# Substitutions in a minibinder against a C-type lectin domain-containing protein

The target is a C-type lectin domain-containing protein from Percomorphaceae.

Target sequence: MKIVLFLCAAFALSSAAEPAEGAAVAQEEHLDRPVEKHPEEVPKPEEEKEPLPAQRQGSCSPGWSKYGSRCFIYVQREATWVDAERYCLRYGANLASIHNPGEYDFIQEVVRGSTGRFPRAWLGGNDAVKDFAWLWSDGSGFYYQHWSFGEPDNGSNNEKCVVMNQSDDYLWGDANCQQRLSFVCGTRPV

Starting binder sequence: NKALKEFKKENKEFEKQFKKLYKEAEKGATPEELFKAGKKLFLRWLPMVLKYRRILAGEPEALKEVKRDANEMSLWINKEYKKTLKKVKSR

This is the structural model for those sequences.
């Protein structure tokens, strides 16, 4: 049997993750990944010396978006995975873990609302301790997985960190953790 | 649940199509041909999953089964792709 997915070209526009369907039309090659340049380092949150958490008493702090019991924010500054995680930690959050399709769809809308597109961005997953042994940095279980076709592939050596919007299906990939990408912070699931 | 049964039937049919694709690729596909064919089939499978998530949105237990089965299928698709790719490259 020959594979005929391309016969569904209109479906390709609608077959990506739910929030990506409309935006996928505008973005093509490599999802407009930023060139590996030296953007401004992700600074410590400049206005906060005290730990103002992303979430207080079940409410999200200003600037964070609520989905169920969780709060998410897209940070449009580029950083390595570790620097992005440290940024999120200052707010009592982590790089976002994802546990169901609804969370991923919501995070996609947060990113699209900020950028008008679906750029590659860091999520909280890594397999730095053991290849293909994926862990979320917030300590939650790595059960739900939503990889692009062919991912994870540990591509050009040491692709240890999870990115969203890896391909034109707007799903996950693994990338070198030293790349500088924008990122999503999220509070830990309860 | 009729829609859940339909989903499971369609999902199983996709599994058969992936198995056939991977067996045919082992016979003579290049890595590029395998990837393109696999990705095309994957992009047909995803809309089918999304369709049934929408149909079953009001039925929590059935929706849980769709989500679980789709997650397992996605992992299987990529695992078998990687096995097949190794065989194709070693030819």
């Amino acid at each position: 049997m020959k594979i005929v997915l391309f016969l569904c070209a209109a479906f390709a526009l609608s077959s990506a993750a739910e929030p990506a369907e409309g935006a996928a039309v505008a973005q093509e090659e490599h999802l407009d990944r930023p060139v590996e340049k030296h953007p401004e380092e992700v600074p410590k949150p400049e206005e906060e010396k005290e730990p103002l958490p992303a979430q207080r008493q079940g409410s999200c702090s200003p600037g964070w978006s609520k989905y169920g019991s969780r709060c998410f924010i897209y940070v449009q500054r580029e950083a390595t995975w570790v620097d992005a995680e440290r940024y999120c930690l200052r707010y009592g959050a982590n790089l976002a873990s994802i546990h169901n399709p609804g969370e991923y769809d919501f995070i996609q809308e947060v990113v699209r609302g900020s950028t008008g597109r679906f750029p590659r961005a860091w999520l909280g997953g890594n397999d730095a301790v053991k290849d293909f042994a994926w862990l979320w940095s917030d300590g939650s279980g790595f059960y739900y997985q939503h990889w692009s076709f062919g991912e994870p592939d540990n591509g050009s050596n040491n692709e240890k960190c999870v990115v969203m919007n890896q391909s034109d299906d707007y799903l996950w990939g693994d990338a070198n953790c030293q790349q500088r990408l924008s990122f999503v912070c999220g509070t830990r699931p309860v | 649940n009729k829609a859940l049964k339909e989903f499971k039937k369609e999902n199983k049919e996709f599994e058969k199509q992936f198995k056939k694709l991977y067996k045919e690729a082992e016979k003579g596909a290049t890595p590029e041909e395998l990837f393109k064919a696999g990705k095309k089939l994957f992009l047909r499978w995803l809309p089918m999953v999304l369709k049934y998530r929408r149909i079953l949105a009001g039925e929590p237990e059935a929706l849980k089964e769709v989500k679980r089965d789709a997650n397992e299928m996605s992992l299987w698709i990529n695992k078998e792709y990687k096995k097949t790719l190794k065989k194709v490259k070693s030819r």

All structures here are generated by a model, and all effects on binding are predicted by scoring them, not measured.

## N71Q

What does N71Q, in the binder's third helix, do?

Predicted affinity increases, and this variant becomes the working design. Like Asn71, Gln71 hydrogen-bonds to the backbone of target Tyr143 and Gln145, but it also rests against target Tyr144. The binder shifts, bringing its Leu43 against target Asp169 and its Asn78 against target Phe149. The longer amide may allow a better fit while preserving the bonds.

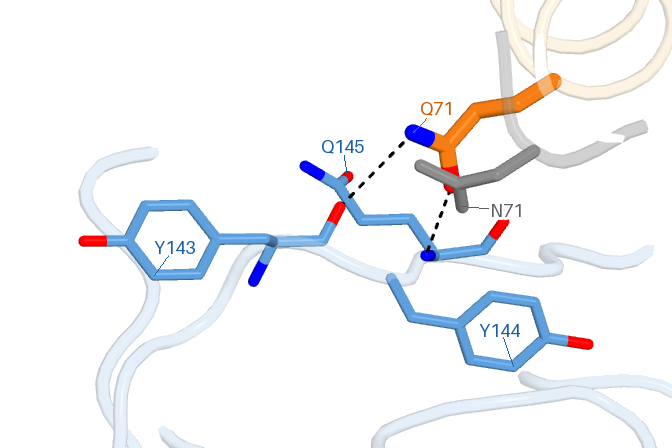
N71Q is shown with the old side chain in gray, the new one in orange, and target Tyr143, Tyr144 and Gln145 in blue. Here and below, any dashes link polar atoms that lie close in one sampled model; the description keeps to bonds found in a majority of the models.

## K39D and L75P

How does the binder fare with K39D in its second helix and L75P in its third?

The pair is predicted to be very harmful and is dropped. Binder Lys39 lies against target Phe149, hydrogen-bonds to Ser167 and forms a salt bridge with Asp168, while binder Leu75 grazes target Gln145 and Trp147. The variant cannot be placed reliably. Aspartate could repel Asp168 and proline could disrupt the helix, but their effects cannot be separated.

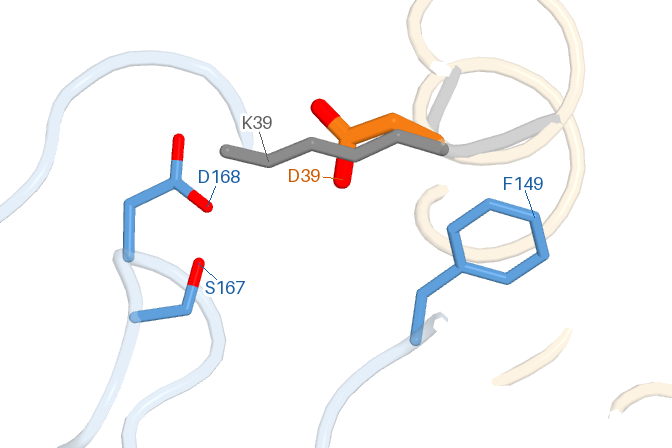
K39D is laid onto the earlier pose beside target Phe149, Ser167 and Asp168.

## G38I and L43V

What follows from G38I and L43V, both in the second helix?

Predicted affinity decreases sharply, so neither is kept. Binder Gly38 lightly touches target Phe149, and binder Leu43 meets target Asp169; the variant has no dependable binding geometry. Isoleucine may crowd the space glycine leaves open, or the shorter valine may fail to reach Asp169.

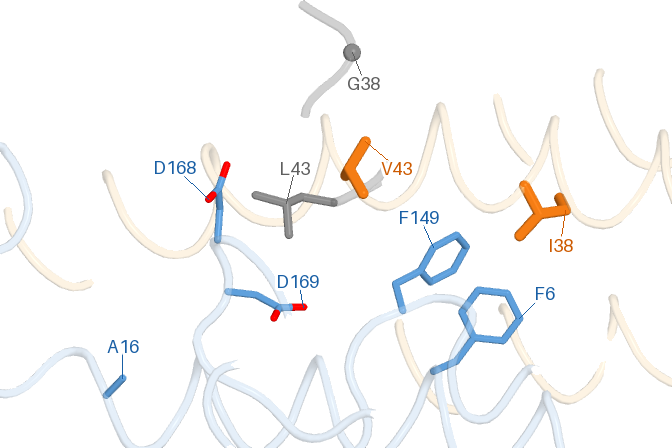
L43V and G38I appear with target residues including Phe149, Asp168 and Asp169.

## F18T and P47V

What is the effect of F18T in the first helix with P47V in the second?

This variant is far inferior by the score and is set aside. Binder Phe18 only brushes target Phe149, and binder Pro47 has no consistent partner, yet the modelled placement becomes uncertain. Contacts explain little here; the binder's own packing may be disturbed.

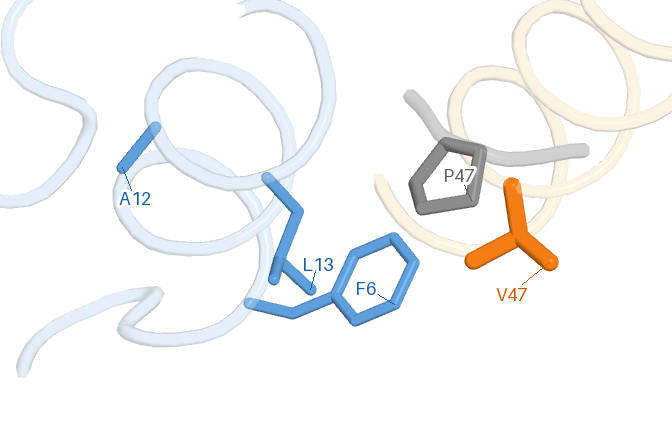
P47V is shown with target Phe6, Ala12 and Leu13.

## F42I

What happens when F42I replaces an aromatic ring in the second helix?

The substitution is predicted to be very harmful, and binder Phe42 stays. Its ring spans target Phe149, Asp169 and Leu171, whereas isoleucine yields no trustworthy arrangement of the complex. A smaller side chain that branches near the backbone may fit this surface poorly.

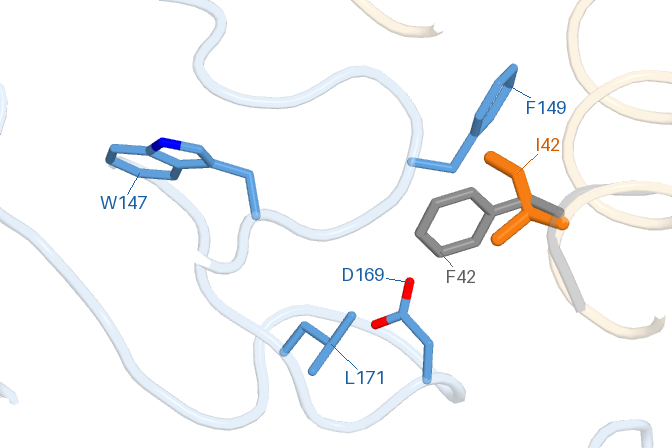
F42I is laid onto the earlier pose with target Trp147, Phe149, Asp169 and Leu171.

## Q17E and K67E

How do Q17E in the first helix and K67E in the third affect the design?

Together they are predicted to be helpful, and both join the working design. Binder position 17 has no persistent target contact before or after, and Glu67 sits against target Pro101 as Lys67 does. Elsewhere, binder Leu46 gains contact with target Leu171. That hydrophobic contact may contribute, but neither substitution can take the credit alone.

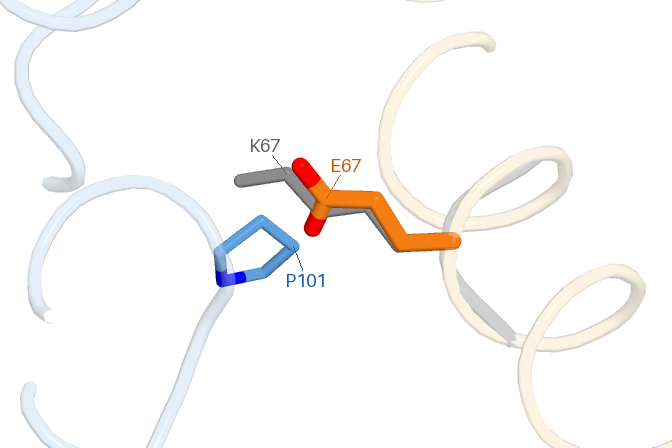
K67E is shown beside target Pro101, with the old binder laid onto the new pose.

## L50R

What comes of placing a charge in the second helix with L50R?

The variant is superior by the score, so Arg50 is carried forward. Binder Leu50 lies against target Phe6 and Leu7, while Arg50 just reaches target Asp169. Binder Lys39 also loses its hydrogen bond to target Ser167. These contacts do not explain the gain, though attraction between arginine and the acidic target loop is plausible.

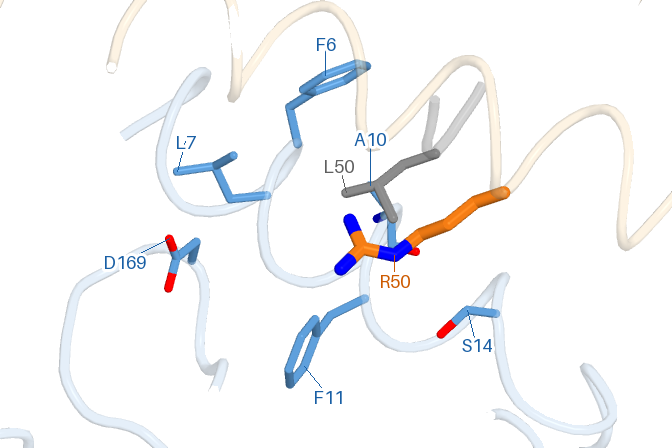
L50R appears with target residues including Phe6, Leu7 and Asp169.

## N78F

How does the design respond to N78F in the third helix?

Predicted affinity decreases greatly, and binder Asn78 is retained. It hydrogen-bonds to the backbone of target Ser148, Gly150 and Glu151 and touches Phe149. Phenylalanine instead leans on target Glu151 and Pro152, the binder moves, and its Lys82 loses a bond to the Pro152 backbone. A bulky ring without polar groups seems ill suited to this loop.

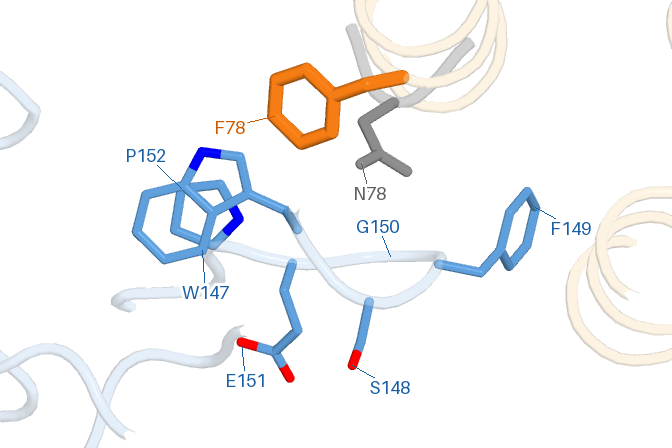
N78F is shown along the target stretch from Trp147 to Pro152.

## L46V and E67K

What results from L46V in the second helix combined with the reversal E67K?

The combination is far inferior by the score and is discarded. Binder Leu46 sits against target Leu171, which Val46 hardly reaches. Binder position 67 keeps its contact with target Pro101, and binder Lys39 regains its bond to target Ser167. Looser hydrophobic packing may be responsible, although the charge reversal could also matter.

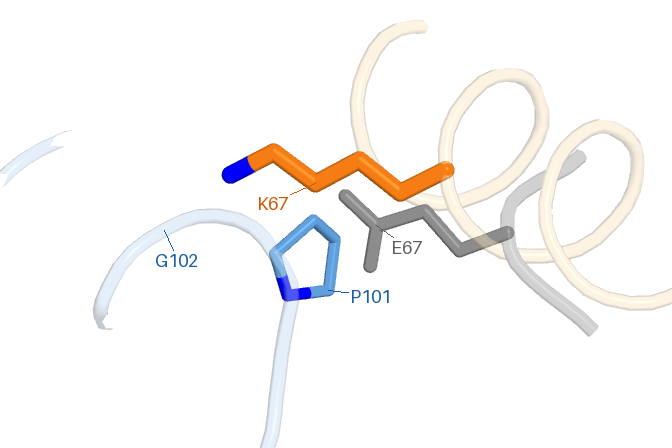
E67K is shown with target Pro101 and Gly102.

## F42S

What does a small polar side chain do in F42S?

It is predicted to be harmful and is not adopted. Binder Ser42 still meets target Phe149 but lacks the ring's contacts with Asp169 and Leu171. The bond from binder Lys39 to target Ser167 returns, apparently without making up for the lost packing.

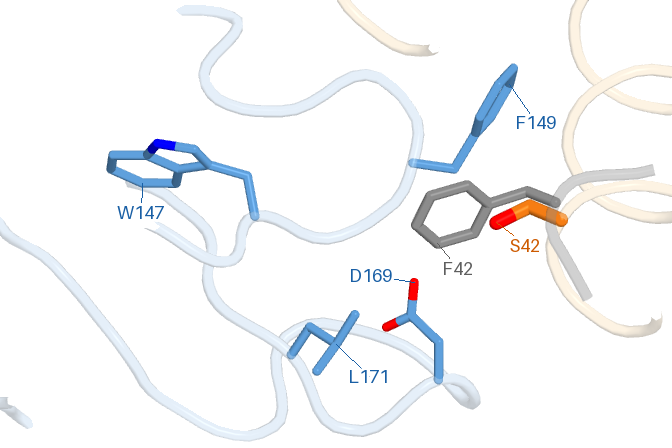
F42S appears with target Trp147, Phe149, Asp169 and Leu171.

## R53F

How does R53F, in the second helix, compare with the working design?

It is inferior by the score, so binder Arg53 remains. Both side chains rest on target Pro101, but only arginine forms a salt bridge with target Asp105. Losing that charge pair is the likely cost.

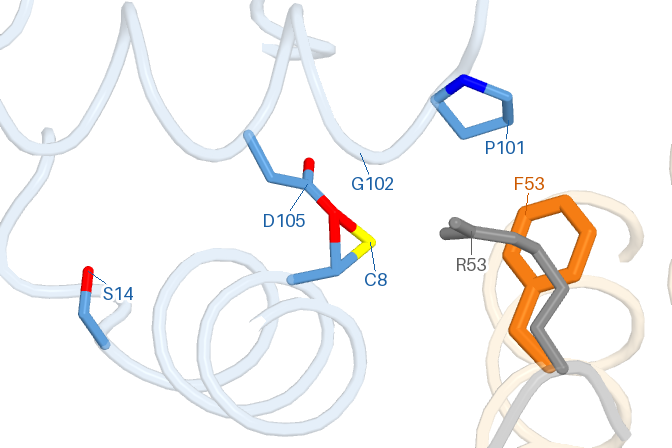
R53F is shown with target residues including Pro101, Gly102 and Asp105.

## Q71N

What happens when Q71N restores the starting residue?

Predicted affinity decreases, and binder Gln71 stays. Both amides now bond to the backbone of target Tyr143 and Gln145, and both touch Tyr144. The result agrees with the first variant, but suggests that merely reaching Tyr144 does not explain glutamine's advantage. Its length may give better geometry.

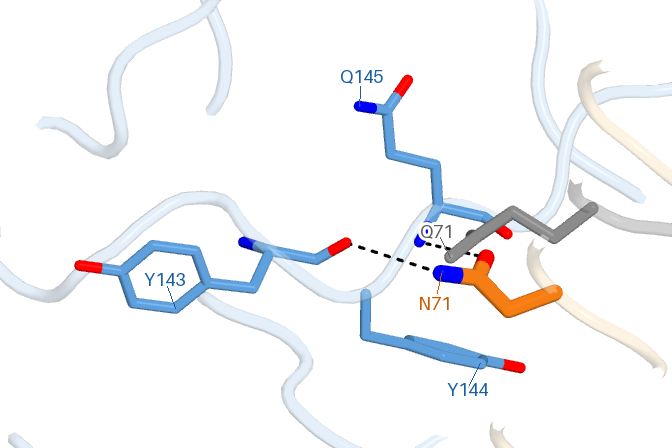
Q71N appears beside target Tyr143, Tyr144 and Gln145.

## N78A

What is the effect of trimming a side chain with N78A?

The substitution is predicted to be harmful and is left out. Binder Ala78 only skims target Glu151, without asparagine's bonds to the loop backbone. Binder Gln71 gains packing against target Gln145, while binder Phe42 loses target Asp169. Alanine and phenylalanine both lack the amide, which points to its hydrogen bonds; the ring may cost more because it adds bulk.

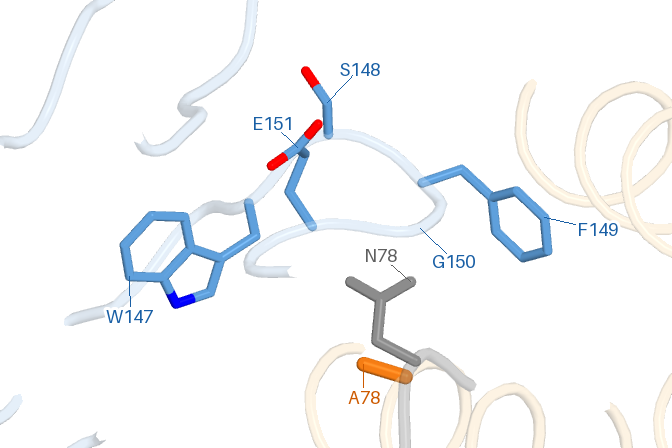
N78A is shown along the target stretch from Trp147 to Glu151.

## P47I and Q71T

How do P47I in the second helix and Q71T in the third perform together?

Predicted affinity decreases steeply, and the working design stands. Neither residue at binder position 47 consistently meets the target. Binder Thr71 touches target Gln145 but loses glutamine's backbone bonds and Tyr144 contact. Binder Phe42 also parts from target Asp169, and binder Arg53 loses its salt bridge to target Asp105. Threonine may be too short, though replacing proline could also reshape the second helix.

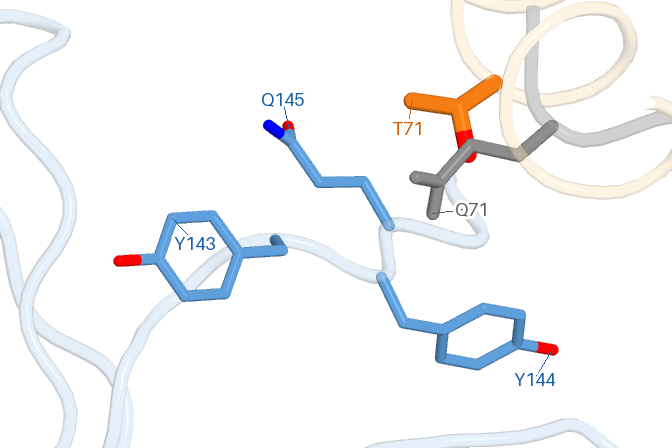
Q71T is shown with target Tyr143, Tyr144 and Gln145.

## F42L

Where does the hydrophobic exchange F42L leave the design?

The variant is inferior by the score and is not kept. Binder Leu42 maintains contact with target Phe149 and Asp169 but misses Leu171. Isoleucine, serine and leucine all trail phenylalanine, suggesting that the ring's shape and reach matter more than hydrophobicity alone.

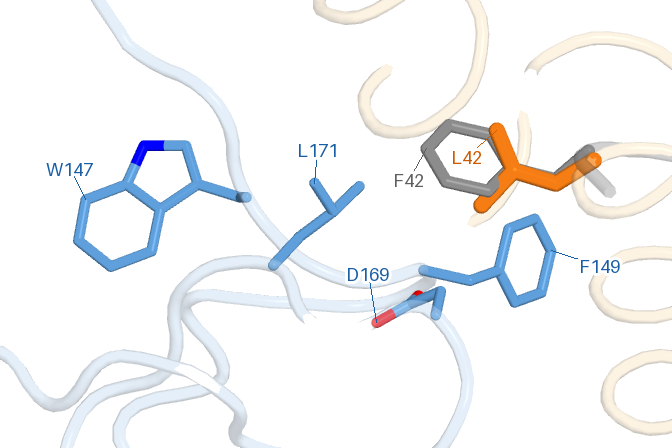
F42L appears with target Trp147, Phe149, Asp169 and Leu171.

## K82H

What does K82H do toward the end of the third helix?

It is predicted to be harmless but brings no clear gain, so binder Lys82 stays. Lysine hydrogen-bonds to the backbone of target Pro152; histidine keeps that bond and adds one to the Gly150 backbone. An added bond need not raise predicted affinity, perhaps because polar groups give up water to form it.

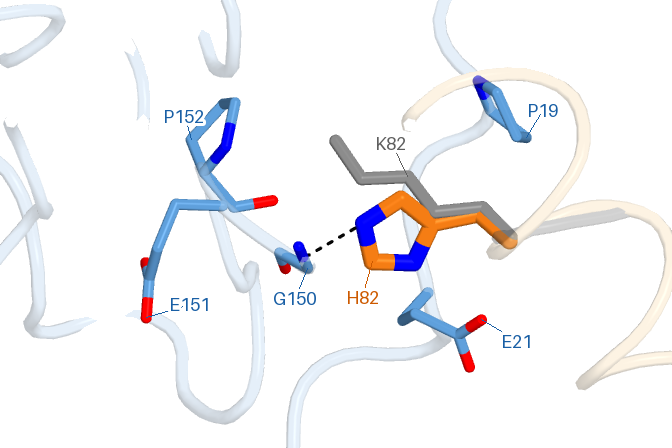
K82H is shown with target residues including Gly150, Glu151 and Pro152, with the old binder laid onto the new pose.

## K39R and R50L

What follows when K39R accompanies the reversal R50L in the second helix?

The pair is predicted to be very harmful and is dropped. Binder Arg39 preserves lysine's contact with target Phe149 and its salt bridge to Asp168. Binder Leu50 has no stable partner, giving up arginine's light touch on target Asp169, and binder Leu46 loses target Leu171. Undoing L50R may contribute, but K39R is never tested alone.

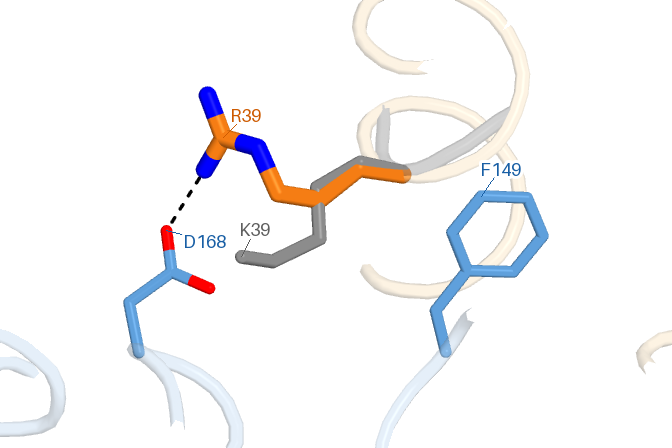
K39R appears with target Phe149 and Asp168, with the old binder laid onto the new pose.

## The design with Q17E, L50R, K67E and N71Q

The best design overall carries these four substitutions. It is far superior to the start by the score, and its interface is predicted with confidence.

Final binder sequence: NKALKEFKKENKEFEKEFKKLYKEAEKGATPEELFKAGKKLFLRWLPMVRKYRRILAGEPEALKEVERDAQEMSLWINKEYKKTLKKVKSR

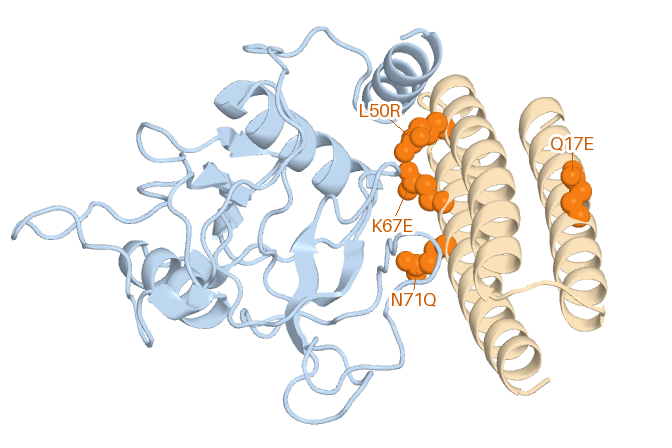
The whole complex shows the target in pale blue and the binder in pale orange, with the Q17E, L50R, K67E and N71Q side chains as orange spheres.

## What this target wants from a binder

The predictions favor a binder that surrounds target Phe149, here with Phe35, Lys39, Phe42, Ile77, Asn78 and Tyr81. Binder position 42 does best with phenylalanine, which also reaches target Asp169 and Leu171, supported by binder Leu43 and Leu46.

They also favor amides that bond to the target's loop backbone: glutamine at binder position 71 and asparagine at 78. Lysine and histidine serve about equally at 82. Positive side chains appear to suit the acidic sites, with binder Lys39 at target Asp168, binder Arg53 at target Asp105 and, more tentatively, binder Arg50 near target Asp169. Binder Glu17 and Glu67 are supported only as a pair.

The predictions argue against shrinking binder Phe42, shortening Gln71, removing the Asn78 amide or giving up the Arg53 salt bridge. Bulk at binder position 38, an acid at 39, valine at 43 or 46, proline at 75 and changes at 18 or 47 also warrant caution, although that evidence comes only from paired substitutions.